The target is the nitroreductase domain-containing protein from Faecalibaculum.
Target sequence: MTPTELLLDRASCKSYTSEPLLPDEARLIVQAGQAAPSGMNRQPTAFLAVLDPAIRDRLSRLNAAVLQTKTDPFYGAPAVFAVLADPSASTYLYDGSLAAGQMLLQANALGLGSCWIHRAREIFETEEGKSILKQAGLPEDYEGIGFVIAGHPATKPAVKKKTSLTGWLV
Starting binder, a 69-residue minibinder: GEEARRREYERYLRIFEVYKNIEARDPELVELLDRKEKEFKEAAAATPRSLAEIYDEIMAEYFEEVAKR

Structure prediction before any mutation:
Amino acid sequence: MTPTELLLDRASCKSYTSEPLLPDEARLIVQAGQAAPSGMNRQPTAFLAVLDPAIRDRLSRLNAAVLQTKTDPFYGAPAVFAVLADPSASTYLYDGSLAAGQMLLQANALGLGSCWIHRAREIFETEEGKSILKQAGLPEDYEGIGFVIAGHPATKPAVKKKTSLTGWLV
Amino acid sequence: GEEARRREYERYLRIFEVYKNIEARDPELVELLDRKEKEFKEAAAATPRSLAEIYDEIMAEYFEEVAKR
Repeated sequence: MTPTELLLDRASCKSYTSEPLLPDEARLIVQAGQAAPSGMNRQPTAFLAVLDPAIRDRLSRLNAAVLQTKTDPFYGAPAVFAVLADPSASTYLYDGSLAAGQMLLQANALGLGSCWIHRAREIFETEEGKSILKQAGLPEDYEGIGFVIAGHPATKPAVKKKTSLTGWLV
Repeated sequence: GEEARRREYERYLRIFEVYKNIEARDPELVELLDRKEKEFKEAAAATPRSLAEIYDEIMAEYFEEVAKR
């Protein structure tokens, strides 16, 4: 897969098999997030990698509660990564978003499906969310930026038409 | 079974490819990864051992070398 194909072929996957990630698949996804640029190279990001099914399901229930739904907001994905960031860093929202974008691309490079999932901020403001951060040894005062879910697609996602505007000053 | 092992094997080969792409600017690390991939392929074919165990044993040298840099 060429670098350009990697960038343009990535599509949000919303249906997964239950087959778990290999440990190094997860390591490489986190590494891609760590490699993202940050404002002043502060590296304010932190990464929670959840491969444990019980903890994955706890996060699903917390997310579903915020969304006010009974369905699994993670679409059955066996791996859930949370990107968090130190809110004292002025660009932390952008830094965490760039990291998550790189993680989506790395999942594609590994032949995995992936998707961005919202509501990390709300989840990690809860007592149960903070207890998960504490269990992982992460700062409880970091803000949840977003989730990257990953796994083997049960249905291959299609690349959607993009309609973002472009202006040229040439 | 055999099909599941074959699918897992292909995933490890893809992991090797990603590591080689990460290290593309360091010819010594690419050469090390090429040797480790060859060792992995040979061991996976020669024994019914867990692919995870084979991979972990073989890749230990790579991770140790990266830690020194």
Everything that follows about structure and binding was computed by structure-based prediction; none of it was measured.

Trial 1 was P48D, in a binder loop. For binding to the target, P48D was predicted to be inconsequential, so the starting design stayed on as the reference. Neither proline nor aspartate held a steady contact with the target. The model did show binder Y19 gaining a hydrogen bond to the target's R27, but that came with no predicted benefit.

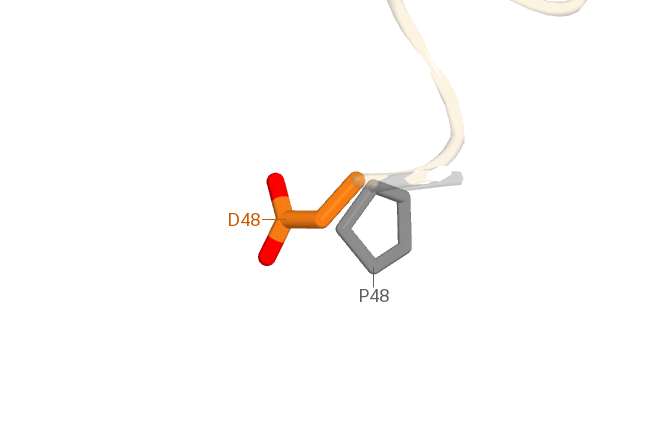
Close-up of P48D, with the old side chain in gray and the new one in orange; no target residue, which would be blue, is close enough to be drawn. Throughout, dashed lines are the polar contacts of just the one model drawn; the text follows the consensus of the predictions, so the two can differ.

Trial 2 was Y19W, on the binder's first helix. Predicted affinity for the target after Y19W was unchanged, and the reference kept its tyrosine. Y19 had hydrogen-bonded to the target's D24 and packed against its L28. W19 kept both contacts and added packing on the target's R27. Both side chains are aromatic and can hydrogen-bond, which may be why the swap was tolerated.

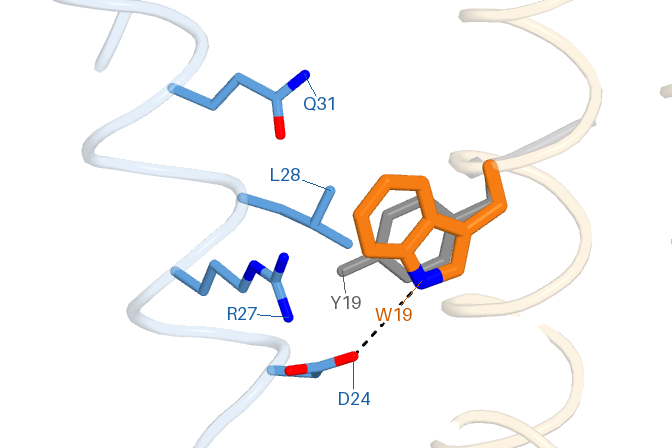
Close-up of Y19W with the target's D24, R27, L28 and Q31.

Trial 3 was E8D, also on helix 1. The binding call, again a prediction, was unchanged relative to the reference, which was kept. E8 had made only a marginal contact with the target's L22. D8 sat near the target's E19, an acid facing an acid. That is usually unfavorable, but glutamate was already negative, so the charge at this position had not changed.

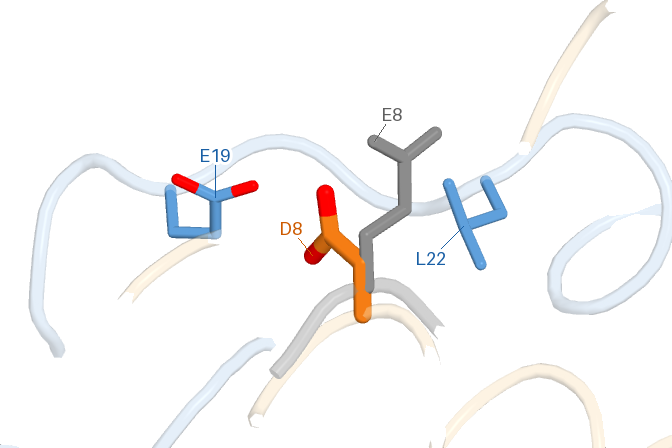
Close-up of E8D with the target's E19 and L22.

Trial 4 was I15L, in the middle of helix 1's contact surface. I15L, compared with the reference, was predicted to reduce affinity for the target, and isoleucine stayed. I15 had packed on the target's L22, D24 and E25; L15 kept D24 and E25 but lost L22. Binder Y19 gained a hydrogen bond to the target's R27, without rescuing the design. Leucine is as greasy as isoleucine but branches differently, so side-chain shape may matter here.

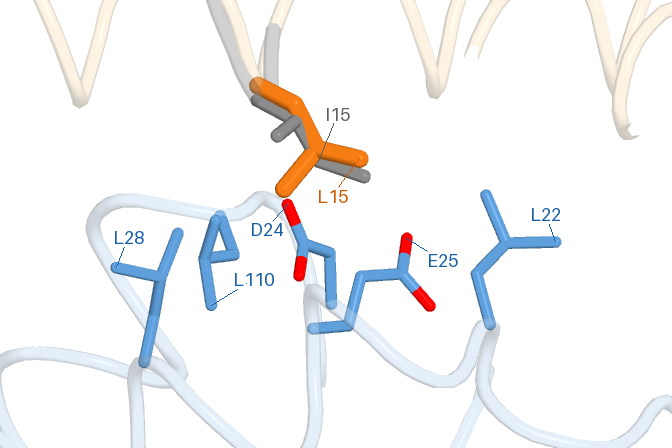
Close-up of I15L with the target's L22, D24, E25, L28 and L110.

Trial 5 paired two mutations, A4E/R25K, the first on helix 1 and the second in a loop. For binding to the target, the pair was predicted to be inconsequential, and neither was carried forward. None of the four side chains, old or new, held a steady contact with the target. That fits the flat result, though the two mutations were not tested separately.

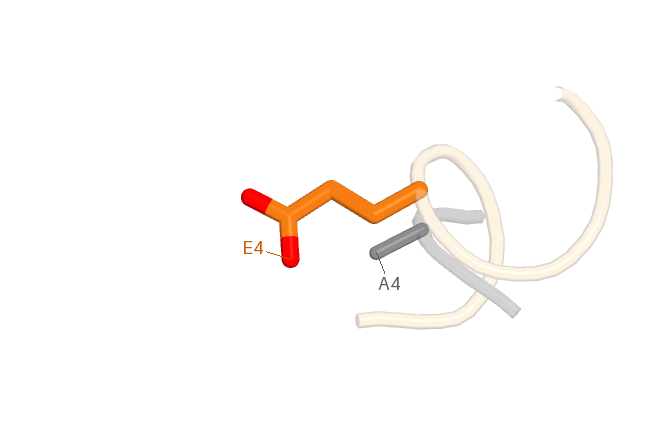
Close-up of A4E; no target residue is close enough to be drawn.

Trial 6 was F63Y, on the binder's third helix. Predicted affinity for the target after F63Y improved, and Y63 entered the reference. F63 had made only slight contact with the target's R27. Y63 formed a hydrogen bond to the target's D24. Tyrosine is essentially phenylalanine plus a hydroxyl, so that polar group near an acid is the likely source of the gain.

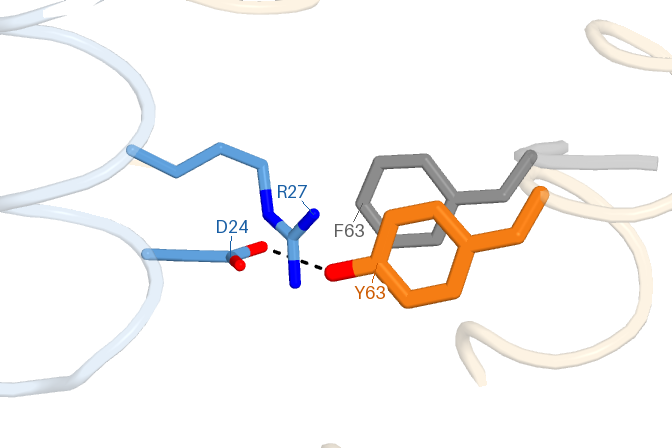
Close-up of F63Y with the target's D24 and R27.

Trial 7 was I22W, further along helix 1. The predicted binding call was improved relative to the reference, so W22 joined Y63 in the new one. I22 had made only glancing contact with the target's L28 and Q31. W22 packed on the target's Q31, A32 and A35 and hydrogen-bonded to its Q106. The larger aromatic surface probably filled space that isoleucine had left open.

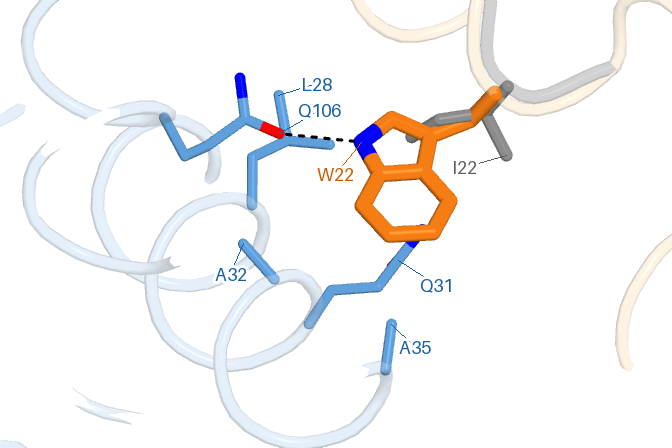
Close-up of I22W with the target's L28, Q31, A32, A35 and Q106.

Trial 8 was R14Q, on helix 1. R14Q, compared with the reference, was predicted to reduce affinity for the target by a large margin, so arginine stayed. R14 had packed on the target's L110 and G111. Q14 still packed on L110 and hydrogen-bonded to the backbone of the target's A109, but lost G111. Binder W22 also lost its hydrogen bond to the target's Q106. Glutamine is shorter and uncharged, and either difference could have contributed.

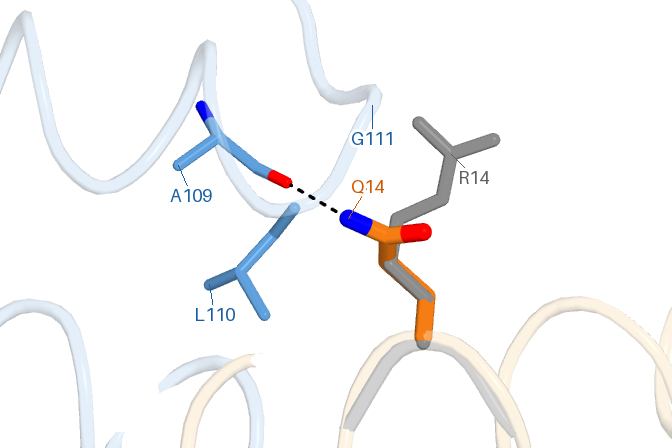
Close-up of R14Q with the target's A109, L110 and G111.

Trial 9 combined Y12E/Y19D, both on helix 1. For binding to the target, the pair was predicted to be strongly harmful, and both tyrosines stayed. E12 still packed on the target's L22, as Y12 had. D19 formed a salt bridge with the target's R27 but gave up Y19's contacts with the target's D24 and L28. Elsewhere, binder R7 gained a salt bridge with the target's E19, Y55 lost its hydrogen bond to D24, and binder D56 came close to that same acid. Losing aromatic surface and adding negative charge probably hurt, but the pair doesn't tell us which mutation did more.

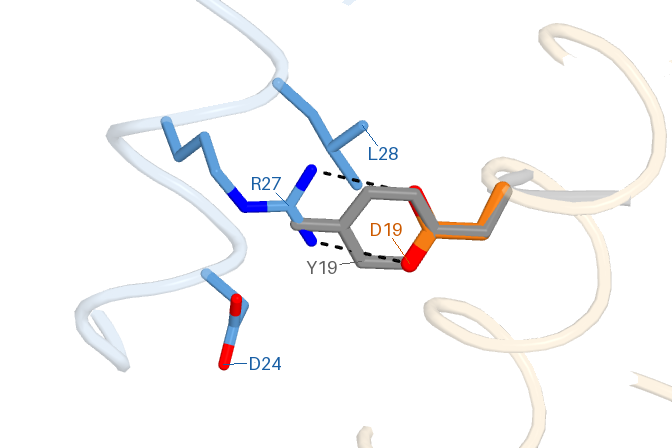
Close-up of Y19D with the target's D24, R27 and L28.

Trial 10 was E8W/R14S, again both on helix 1. Predicted affinity for the target after E8W/R14S was greatly reduced, and the reference did not change. W8 packed on the target's E19 and L22, more than E8 had managed. S14 made no steady contact, where R14 had packed on the target's L110 and G111. The small serine probably left that area uncovered, and R14Q had already scored very poorly alone. The effect of E8W itself remained hidden.

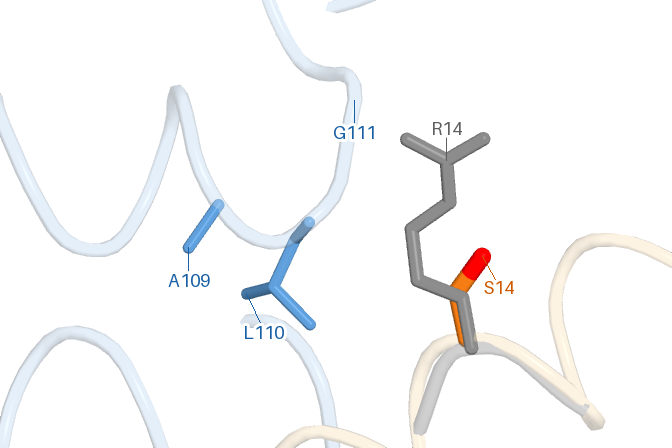
Close-up of R14S with the target's A109, L110 and G111.

Trial 11 was R14W, a single mutation at the same position. The predicted binding call was much weakened relative to the reference, so R14 stayed once more. W14 still packed on the target's L110 but no longer on G111. Bulk alone evidently did not replace arginine in the model. Glutamine, serine and tryptophan all lack its positive charge, which may be part of what this position needs.

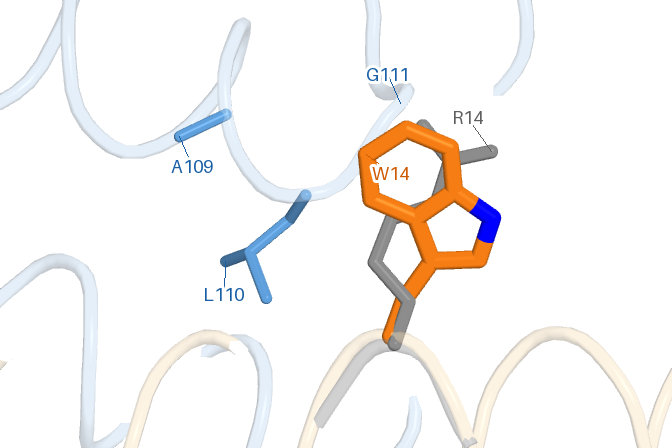
Close-up of R14W with the target's A109, L110 and G111.

Trial 12 was Y12W, on helix 1. Y12W, compared with the reference, was predicted to reduce affinity for the target, and tyrosine was retained. Y12 and W12 both packed on the target's L22, so the listed contacts don't explain the drop. Tryptophan's extra size may have fitted less well.

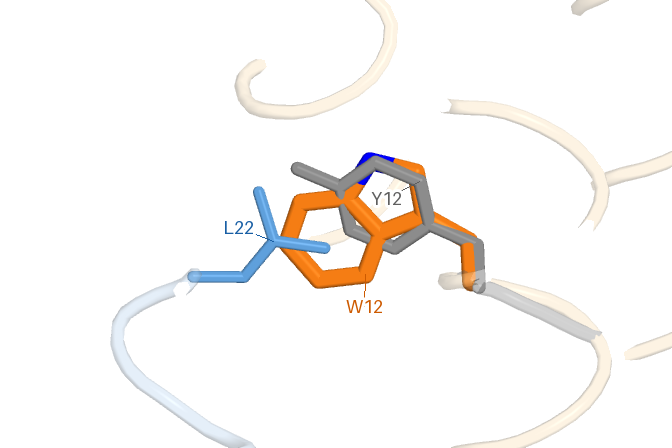
Close-up of Y12W with the target's L22.

Trial 13 was I15M, back at the position where leucine had been tried. For binding to the target, I15M was predicted to be strongly harmful, and I15 stayed. M15 kept the packing on the target's L22, D24 and E25 and even added L28. By contacts alone it should have done well, so they don't account for the result. Methionine is unbranched and more flexible, which again hints that isoleucine's compact shape matters.

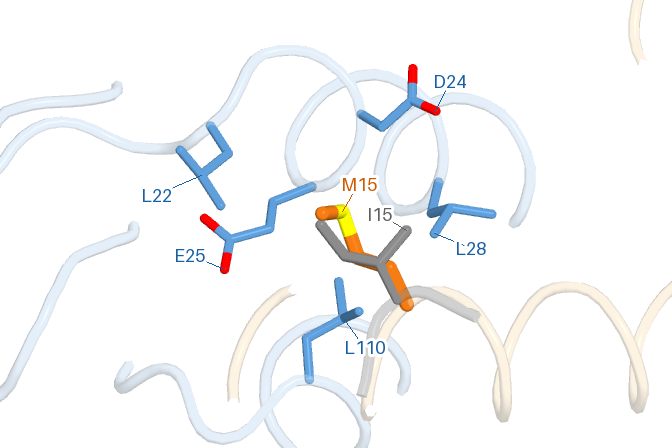
Close-up of I15M with the target's L22, D24, E25, L28 and L110.

Trial 14 was W22D, at the position where tryptophan had replaced isoleucine. Predicted affinity for the target after W22D was reduced, and W22 stayed. The tryptophan's packing on the target's Q31, A32 and A35 went, along with its hydrogen bond to Q106. D22 offered a hydrogen bond to Q31, and binder V18 gained packing on the target's A109. A small, charged side chain is a poor substitute for a broad aromatic one beside two alanines, which probably explains the loss.

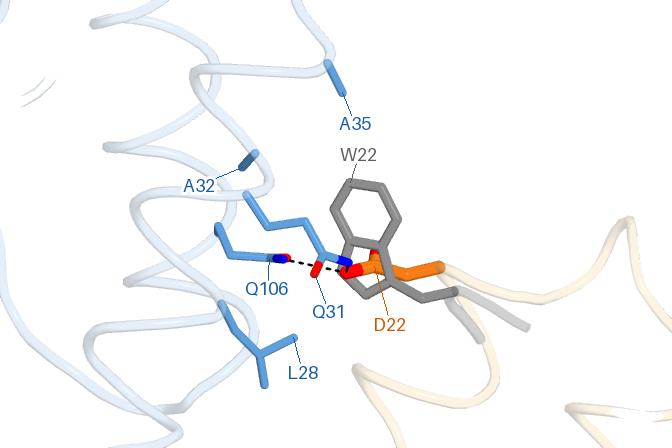
Close-up of W22D with the target's L28, Q31, A32, A35 and Q106.

Trial 15 joined I15R/Y63H, on helices 1 and 3. The predicted binding call was much weakened relative to the reference, which kept I15 and Y63. The model could not place either new side chain reliably, so their contacts can't be read. What was at stake was I15's packing on the target's L22, D24 and E25, and Y63's hydrogen bond to D24. Swapping a greasy residue for a charged one at position 15 is a plausible cause, but the pair alone couldn't show it.

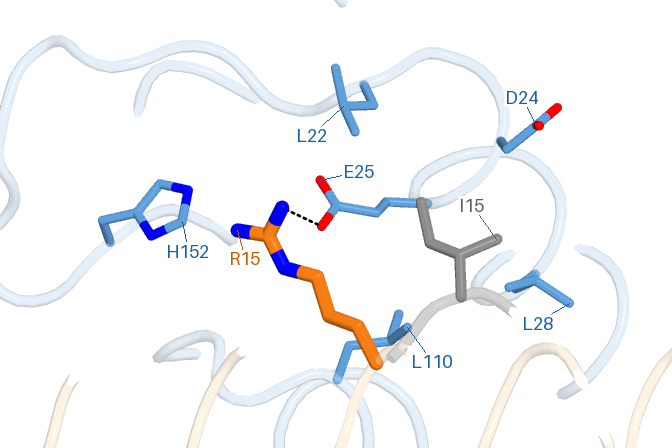
Close-up of I15R with the target's L22, D24, E25, L28, L110 and H152.

Trial 16 was I15R by itself. I15R, compared with the reference, was predicted to reduce affinity for the target by a large margin, and the reference was unchanged. So the arginine was enough to cause a severe predicted loss without Y63H, whose own effect stayed unknown. R15 again had no reliable position. The target's D24 and E25 might seem to invite a positive charge, but losing isoleucine's greasy packing probably cost more.

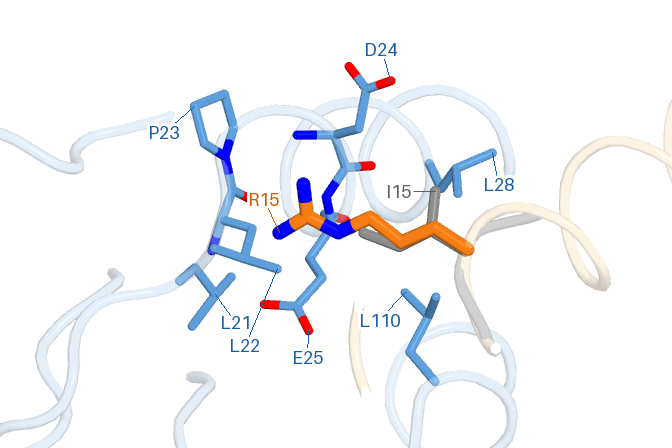
Close-up of I15R, laid onto the earlier design's pose, with the target's L21, L22, P23, D24, E25, L28 and L110.

Trial 17 was Y19W/E65I, on helices 1 and 3. For binding to the target, the pair was predicted to be beneficial, and both mutations entered the reference. W19 kept the hydrogen bond to the target's D24 and the packing on D24 and L28, and added packing on R27. Binder Y63 also came to pack on R27. Neither E65 nor I65 held a steady contact. The wider aromatic surface at position 19 may have helped, but Y19W alone had been neutral in the earlier background, so the credit can't be divided.

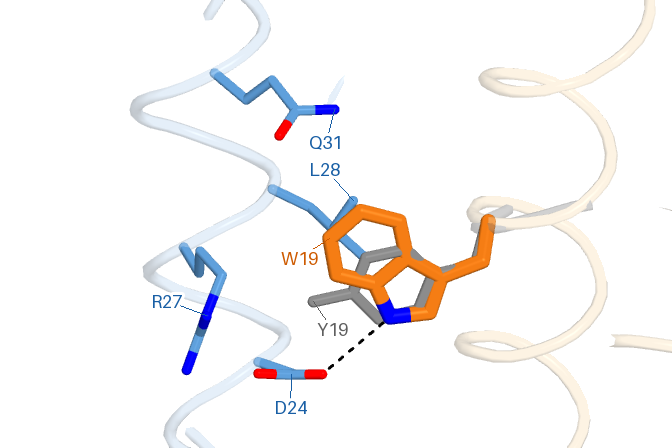
Close-up of Y19W with the target's D24, R27, L28 and Q31.

That last reference was the best design overall, carrying Y19W, I22W, F63Y and E65I, with a large predicted improvement over the start.
Final binder: GEEARRREYERYLRIFEVWKNWEARDPELVELLDRKEKEFKEAAAATPRSLAEIYDEIMAEYYEIVAKR

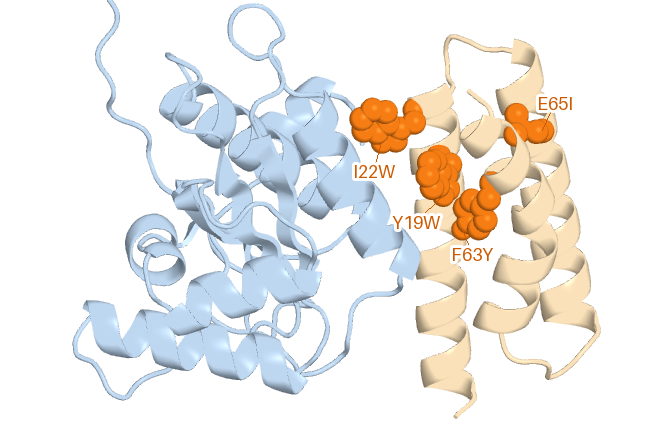
The whole final complex, with the target in pale blue, the binder in pale orange, and the side chains that differ from the start as orange spheres.

So what does this target want from a binder? The predictions favor a first helix that carries most of the interface, with support from the third. At position 15 they favor isoleucine: leucine, methionine and arginine all lost ground, even where contacts survived. At position 14 they favor arginine beside the target's L110 and G111, and advise against glutamine, tryptophan and probably serine. Position 12 favors tyrosine over tryptophan against the target's L22; glutamate is doubtful, having been tested only in a pair.

At position 22, a broad aromatic suits the target's Q31, A32, A35 and Q106 better than isoleucine or aspartate. Around the target's D24, the predictions favor side chains that combine an aromatic ring with a hydrogen-bonding group: tyrosine at 63, and tyrosine or tryptophan at 19. Y55 also bonds to D24 but was never varied. Nor was R11, which forms salt bridges with the target's E19 and E25, so its importance is expected rather than tested.

The main things to avoid are trading away greasy or aromatic packing for charge, and judging a mutation by its number of contacts alone. I15M kept every contact, gained another, and was still predicted to be much worse.